Scientist: What are we working with?

Colleague: The target is an Rrf2 family transcriptional regulator from a Patescibacteria group bacterium, possibly just one domain of it. The binder is a nanobody, numbered sequentially along its chain.
Target: MKEILKISSKTHHAVMMVSFLAGYKAKSATPTTLISKYLKLSQRYLEQVAKQLKKAGIIESYRGSAGGYRLKKKNVSMLDIIEAIEGPIKILHCVGGACNIRHKCPSKDIWPKMQKEITKSLSKIKIV
Starting binder: QVQLQESGGGLVQAGGSLRLSCAASRSIGGKELRNWYRQPPGMQRELVATIFDDGDTVYADSVKGRFTISRDRARNTVYLQMNSLKPEDTGVYYCNAFSFGLFGVPGKNYWGQGTQVTVSS

Co-folded model of the target and the binder:
Amino acid sequence: MKEILKISSKTHHAVMMVSFLAGYKAKSATPTTLISKYLKLSQRYLEQVAKQLKKAGIIESYRGSAGGYRLKKKNVSMLDIIEAIEGPIKILHCVGGACNIRHKCPSKDIWPKMQKEITKSLSKIKIV
Amino acid sequence: QVQLQESGGGLVQAGGSLRLSCAASRSIGGKELRNWYRQPPGMQRELVATIFDDGDTVYADSVKGRFTISRDRARNTVYLQMNSLKPEDTGVYYCNAFSFGLFGVPGKNYWGQGTQVTVSS
């Protein structure tokens, strides 16, 4: 239950950052100071959020006076952001792993299907 | 649709002053941001100053203490007072107006055509 879907404050802030970048549409990069001031987040915290989004290929950073961040990935879903911050979604430990009563498990087909549908639904929610 | 018109650019000697204006044809509504960007020769646009809807401001480090952004809401106009100008302040200055959209409504983002500022040494 607790592991099915947990939206952290960091994931929420990541959605806000990506949404701002998409809406503002700077000609080059969006300045870090503008993002931090608009979202009311410190620059240090914003950089922590951005590091995970960069690692996932969602955004890229630029240095210098014209620097800041811009979107790298053309289409960004809620799933993309959740996985960038929280890691892959797992409903049950046995989804994708071995079940000790595999030939007799009465629910063996339900949980993988449910996880697939949840993942599919989150991928349809476009942030960008 | 909103149109932005910059004015007040020109040639000035180092140490001089200029005041840029950016008139919007109408309010863009919502909680707007008004920005000044500049594009130095051969470089990318960089943020110079921002004024938020609540009156807060942001300045690039290179212009703090020399430039002041202000707004006249009645005329839908923002200003950039540029004092103690340096040759490195040379570039095309663009104004920008932005308001973030609500509940799936796209934001509003408008750019002016730019005004040239040239600071001679």

Scientist: Where does the binder sit?

Colleague: On a patch with helix residues Phe20, Gly23, Tyr24, Thr33, Leu34, Lys37 and Tyr38, plus loop residues Lys25 to Ser28, Pro31, Lys40, Ser65 and Ala66. It mixes greasy and aromatic surface with several positive lysines. Everything here is computed, not measured: both the complexes and the binding outcomes come from models. The starting binder is our first template.

Scientist: Take Asn109, in CDR3. Is the N109D version a better binder than the template?

Colleague: No, it's predicted to be a much poorer binder. In the template, the Asn109 side chain hydrogen-bonds to the backbone of target Tyr24. With Asp, the model finds no pose it can trust. Asp is similar in size but swaps the neutral amide for a negative charge, which probably costs that bond. The template stays.

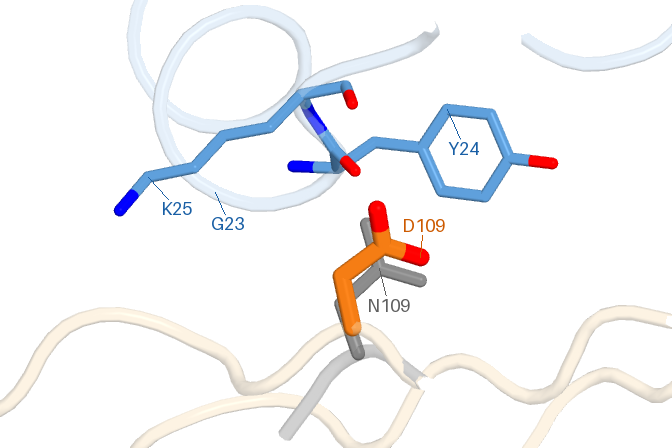
N109D near target residues Gly23, Tyr24 and Lys25, laid onto the earlier design's pose, with the old side chain gray, the new one orange and the target blue. Each close-up shows one of several predicted models, with close polar atoms joined by dashes; the description keeps to bonds found in a majority of the models.

Scientist: Phe100 is also in CDR3. Is F100D a gain or a loss for binding?

Colleague: Seemingly neither; the prediction is a wash. Phe100 lies against Ser19, Phe20 and Tyr38 of the target. Asp100 keeps only Tyr38, but adds a hydrogen bond to it. Elsewhere, binder Leu47 reaches Leu34, Phe98 reaches Phe20, and the backbone of Thr57 bonds to Lys37. These gains may offset the lost greasy contact. The substitution isn't kept.

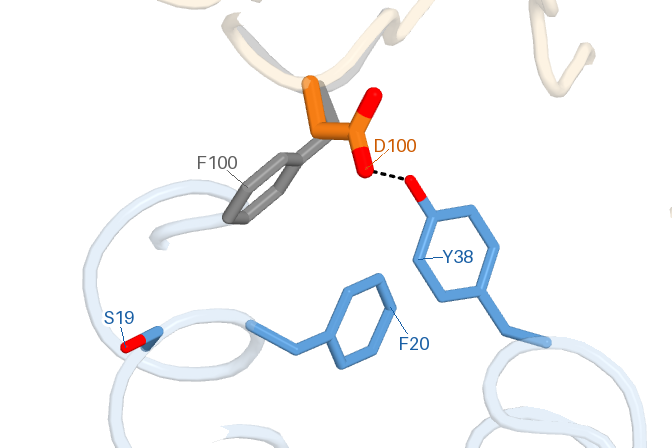
F100D beside target residues Ser19, Phe20 and Tyr38.

Scientist: In CDR2, what does F52Y do to affinity for the target?

Colleague: Affinity drops sharply, by prediction. Phe52 rests on Lys37 and Tyr38, and the Tyr52 mutant has no reliable modelled pose. The ring is still there, so the added hydroxyl is the likely problem: it brings polarity and a little bulk to a snug, greasy contact. We stay with the template.

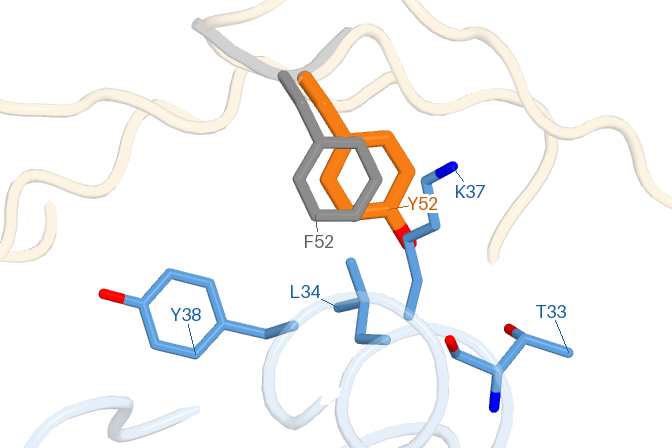
F52Y beside target residues Thr33, Leu34, Lys37 and Tyr38.

Scientist: Asp54 is in CDR2 too. Does D54N leave binding unchanged?

Colleague: Yes, it's predicted to be about unchanged. Neither Asp54 nor Asn54 holds a steady contact with the target, so removing the charge has little to disturb. Phe100 picks up Gly23, with no visible benefit. The template remains as it was.

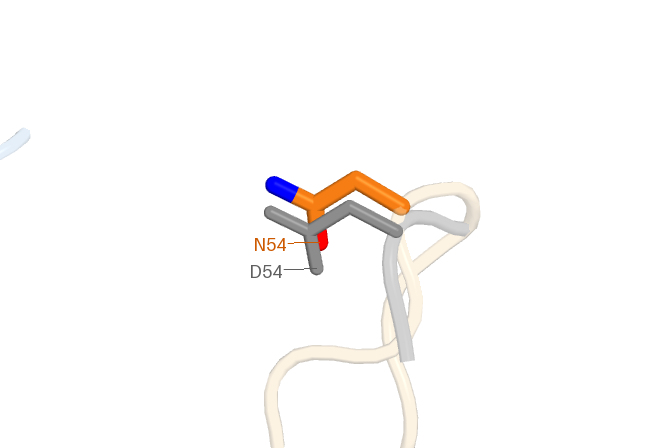
D54N, with no target residue close enough to be drawn.

Scientist: Back in CDR3, should F98V be considered a gain-of-binding mutant?

Colleague: No, it's expected to lose binding. Phe98 covers Gly23 and Tyr24 of the target, whereas the Val98 mutant gives no dependable pose. Val is greasy too, but smaller and without a ring, so it probably can't fill the same space. Phe98 stays in the template.

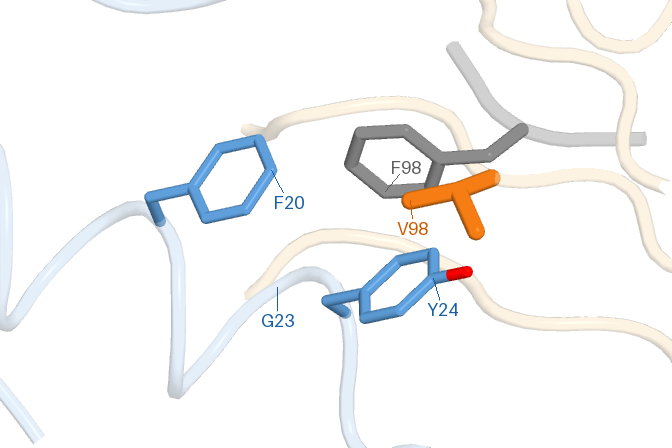
F98V beside target residues Phe20, Gly23 and Tyr24.

Scientist: Gly107 is a CDR3 residue with no steady target contact. Is the G107A mutant a better binder than the template?

Colleague: Yes, it's the better binder in the predictions. Ala107 now touches Gly23 on the target, and Phe98 extends its contact to Phe20. A single methyl group seems enough to fill a small space beside a residue that has no side chain. G107A is carried forward, so the template now has Ala107.

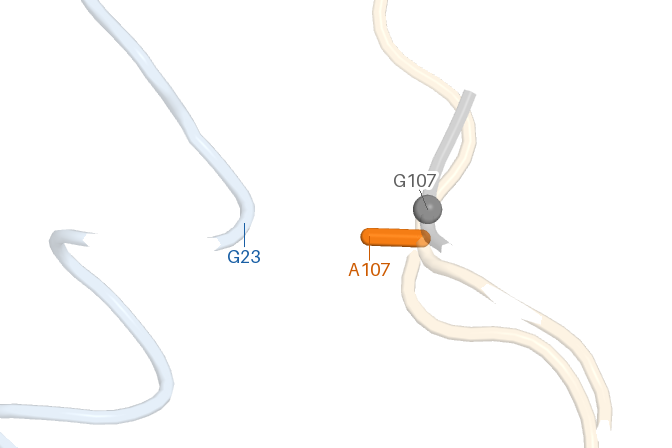
G107A beside target residue Gly23.

Scientist: On that template, is F98T a gain or a loss?

Colleague: Seemingly a heavy loss, by prediction. Phe98 now spans Phe20, Gly23 and Tyr24, and with Thr98 the model can't settle on a pose. Thr is small and partly polar, so it likely offers too little greasy surface, in line with the Val98 result. It's dropped.

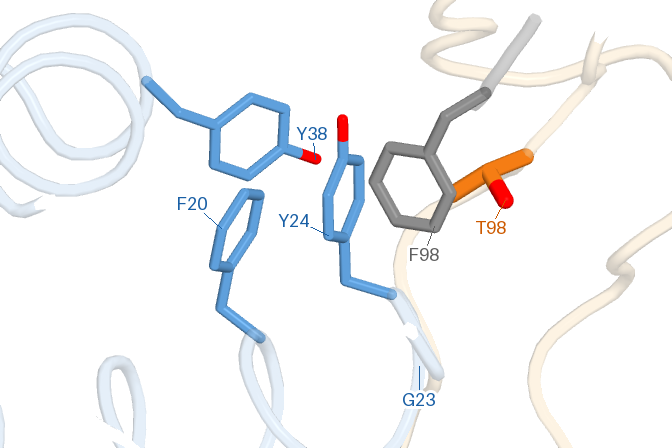
F98T beside target residues Phe20, Gly23, Tyr24 and Tyr38.

Scientist: Thr57 sits at the edge of CDR2, only grazing Lys37. How does T57L affect affinity?

Colleague: Affinity increases, according to the prediction, but the contacts don't say why. Leu57 grazes Lys37 just as Thr57 does, and the neighboring Asp56 even loses its salt bridge with that lysine. The substitution is kept, so the template now carries G107A and T57L.

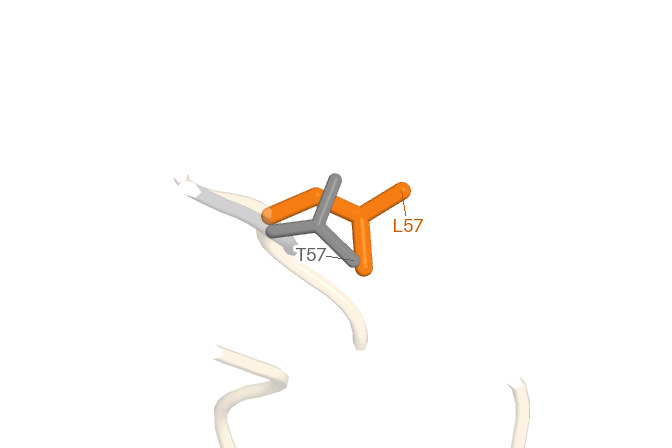
T57L, with no target residue close enough to be drawn.

Scientist: Thr50, in CDR2, touches Leu34. Does T50W leave binding unchanged?

Colleague: No, binding is predicted to go down a long way. That's despite more contacts on paper: Trp50 touches Thr33 as well as Leu34, and Asp56 regains its salt bridge with Lys37. The contacts don't account for the loss; perhaps so large a side chain strains its surroundings. Thr50 stays.

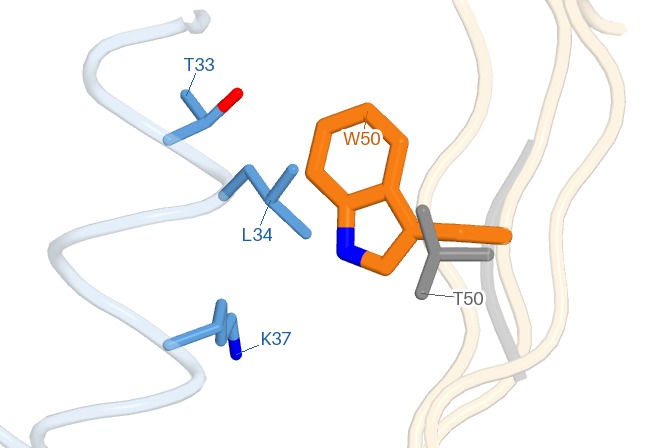
T50W beside target residues Thr33, Leu34 and Lys37.

Scientist: Tyr is smaller than Trp. Should T50Y be considered a gain-of-binding mutant?

Colleague: No, it's also predicted to lose binding badly. Tyr50 keeps the Leu34 contact, the Asp56 salt bridge with Lys37 returns, and the backbone of binder Lys31 bonds to Tyr38. Again the listed contacts fail to explain the drop, though bulk is a fair suspect for both aromatics. The template is unchanged.

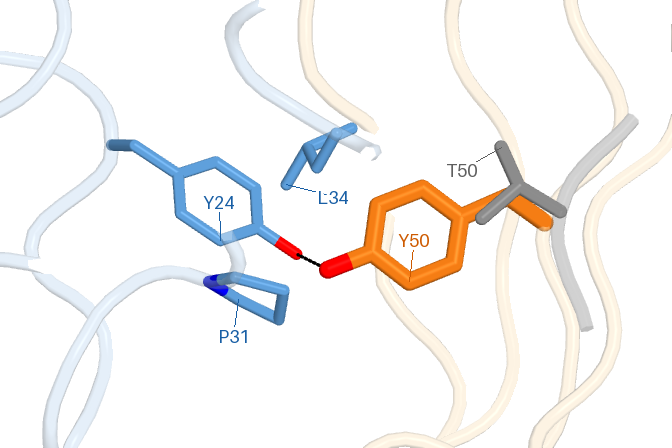
T50Y beside target residues Tyr24, Pro31 and Leu34.

Scientist: Back to Phe100. Is the F100Y mutant a better binder than the current template?

Colleague: No, it's a poorer binder by prediction. Phe100 here touches Ser19, Phe20, Gly23 and Tyr38, and its backbone bonds to Tyr38. Tyr100 retains only the Ser19 and Tyr38 contacts. The extra hydroxyl probably suits the greasy part of this pocket less well. Phe100 stays.

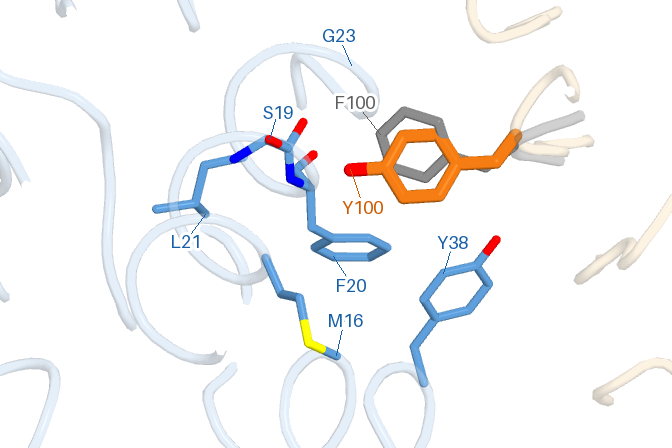
F100Y beside target residues Met16, Ser19, Phe20, Leu21, Gly23 and Tyr38.

Scientist: Asn96, in CDR3, contacts Tyr24 and hydrogen-bonds to it. Is N96Y a gain or a loss?

Colleague: Seemingly a large gain, by prediction. Tyr96 still lies against Tyr24, and its side chain now hydrogen-bonds to that residue's backbone. Its ring likely adds greasy surface while the hydroxyl keeps some polarity. Around it, Leu47 reaches Leu34 and the Asn109 side chain also bonds to the backbone of Gly23. There are costs: Tyr37 loses its contact with Tyr24, Phe100 loses Phe20, and binder Arg45 comes close to Lys27, positive against positive. The template now has G107A, T57L and N96Y.

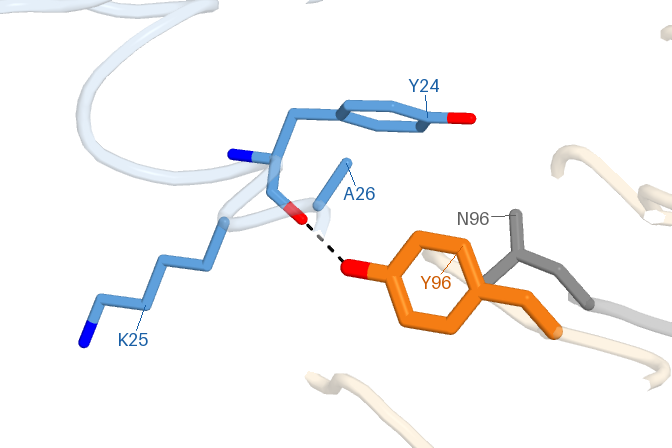
N96Y beside target residues Tyr24, Lys25 and Ala26.

Scientist: Leu102 is in CDR3, without a steady target contact. What does L102F do to affinity?

Colleague: No discernible effect is predicted. Phe102 finds no steady partner on the target either, so a bigger greasy side chain gains little here. Binder Val58 does reach Leu34, but that doesn't shift the outcome. Leu102 stays.

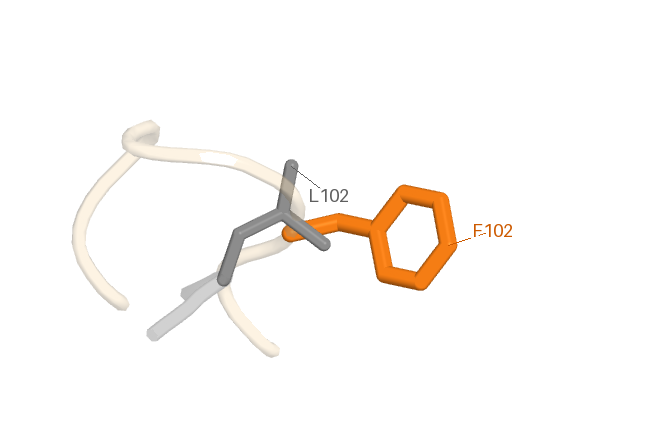
L102F, with no target residue close enough to be drawn.

Scientist: Leu57 came in earlier. Does L57I leave binding unchanged?

Colleague: Yes, it's predicted to be essentially unchanged. Ile57 brushes Lys37 as lightly as Leu57 does, and Tyr37 regains contact with Tyr24. The two side chains are equally greasy and alike in size, which fits a tie. Leu57 is retained.

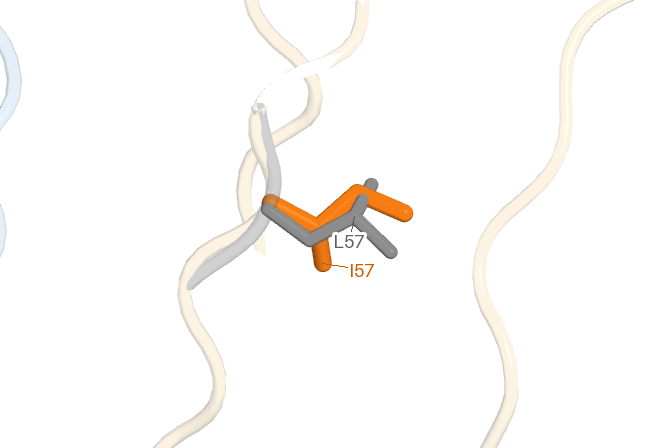
L57I, with no target residue close enough to be drawn.

Scientist: With Tyr96 in place, should F100Y now be considered a gain-of-binding mutant?

Colleague: No, binding is predicted to be neutral this time. In this template Phe100 meets Tyr38 only lightly, so there's probably less to lose. Tyr100 makes a fuller contact with Tyr38, Asp56 touches Lys37 and Asn109 touches Lys25, while Ala107 lets go of Gly23. Phe100 stays.

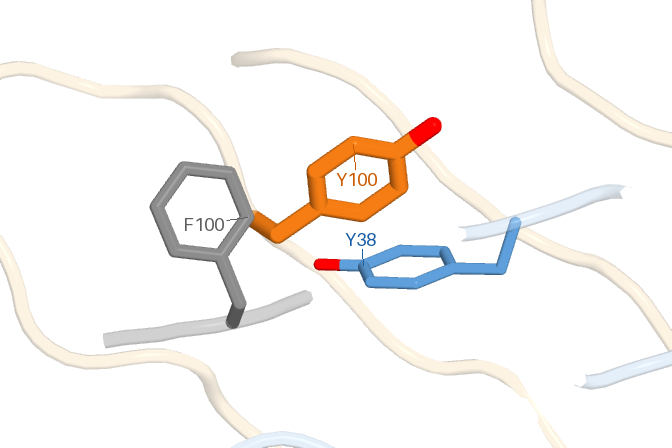
F100Y beside target residue Tyr38.

Scientist: And Phe52 again: is the F52H mutant a better binder than the template?

Colleague: No, it's predicted to be a far poorer one. Phe52 still rests on Lys37 and Tyr38, and His52 leaves the model without a credible pose. His has a ring, but a smaller and more polar one. Together with the Tyr52 result, this suggests the spot wants a purely greasy ring. The template stands.

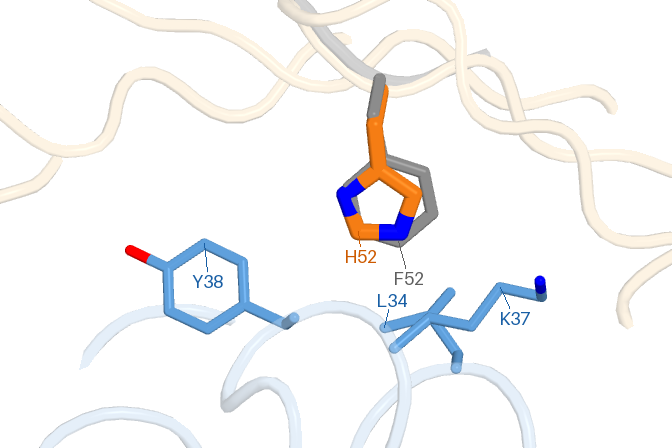
F52H beside target residues Leu34, Lys37 and Tyr38, laid onto the earlier design's pose.

Scientist: So which design comes out best?

Colleague: The template with G107A, T57L and N96Y, which is predicted to bind far better than the starting binder.
Best design: QVQLQESGGGLVQAGGSLRLSCAASRSIGGKELRNWYRQPPGMQRELVATIFDDGDLVYADSVKGRFTISRDRARNTVYLQMNSLKPEDTGVYYCYAFSFGLFGVPAKNYWGQGTQVTVSS

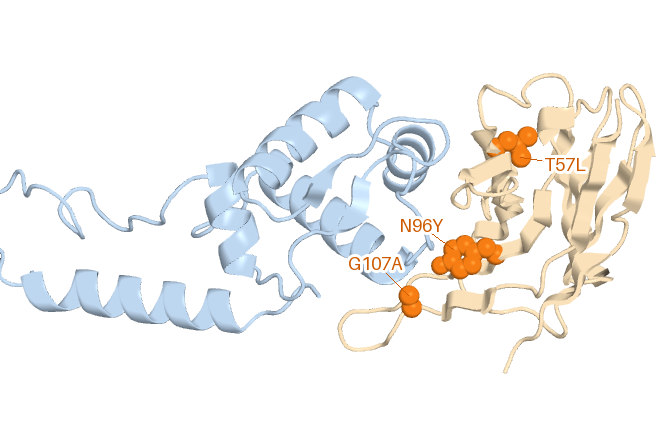
The whole final complex, with the target pale blue, the binder pale orange and the side chains that differ from the start shown as orange spheres.

Scientist: What does this target want from a binder?

Colleague: The predictions favor a greasy, aromatic core with well-placed hydrogen bonds around it. Keep Phe at 52, against Lys37 and Tyr38; Tyr and His both fail there. Keep Phe at 98, over Phe20, Gly23, Tyr24 and Tyr38, since Val and Thr both lose. Put Tyr at 96 to meet Tyr24, and keep Asn at 109 for its bonds to the backbone of Gly23 and Tyr24, because Asp does badly.

Small side chains matter too. Ala at 107 suits the space by Gly23, and Thr at 50 fits against Leu34 where Trp and Tyr don't.

Scientist: Where is there more freedom?

Colleague: At 57, Leu beats Thr and Ile matches Leu, though the contacts don't show why. Position 100 depends on its surroundings: Asp is neutral in the starting binder, while Tyr loses before N96Y and ties after it. Phe at 102 changes little. D54N is neutral at the start, but in the final model Asp54 forms a salt bridge with Lys40, so that result may not carry over.

Scientist: And what should be avoided?

Colleague: Polar changes at 52, shrinking 98, bulky rings at 50 and a negative charge at 109. Arg45 is worth watching: it touches Lys27 and its backbone bonds to Ser28, yet its charge sits near that lysine's. No substitution here tests it, so that's a question, not a lesson.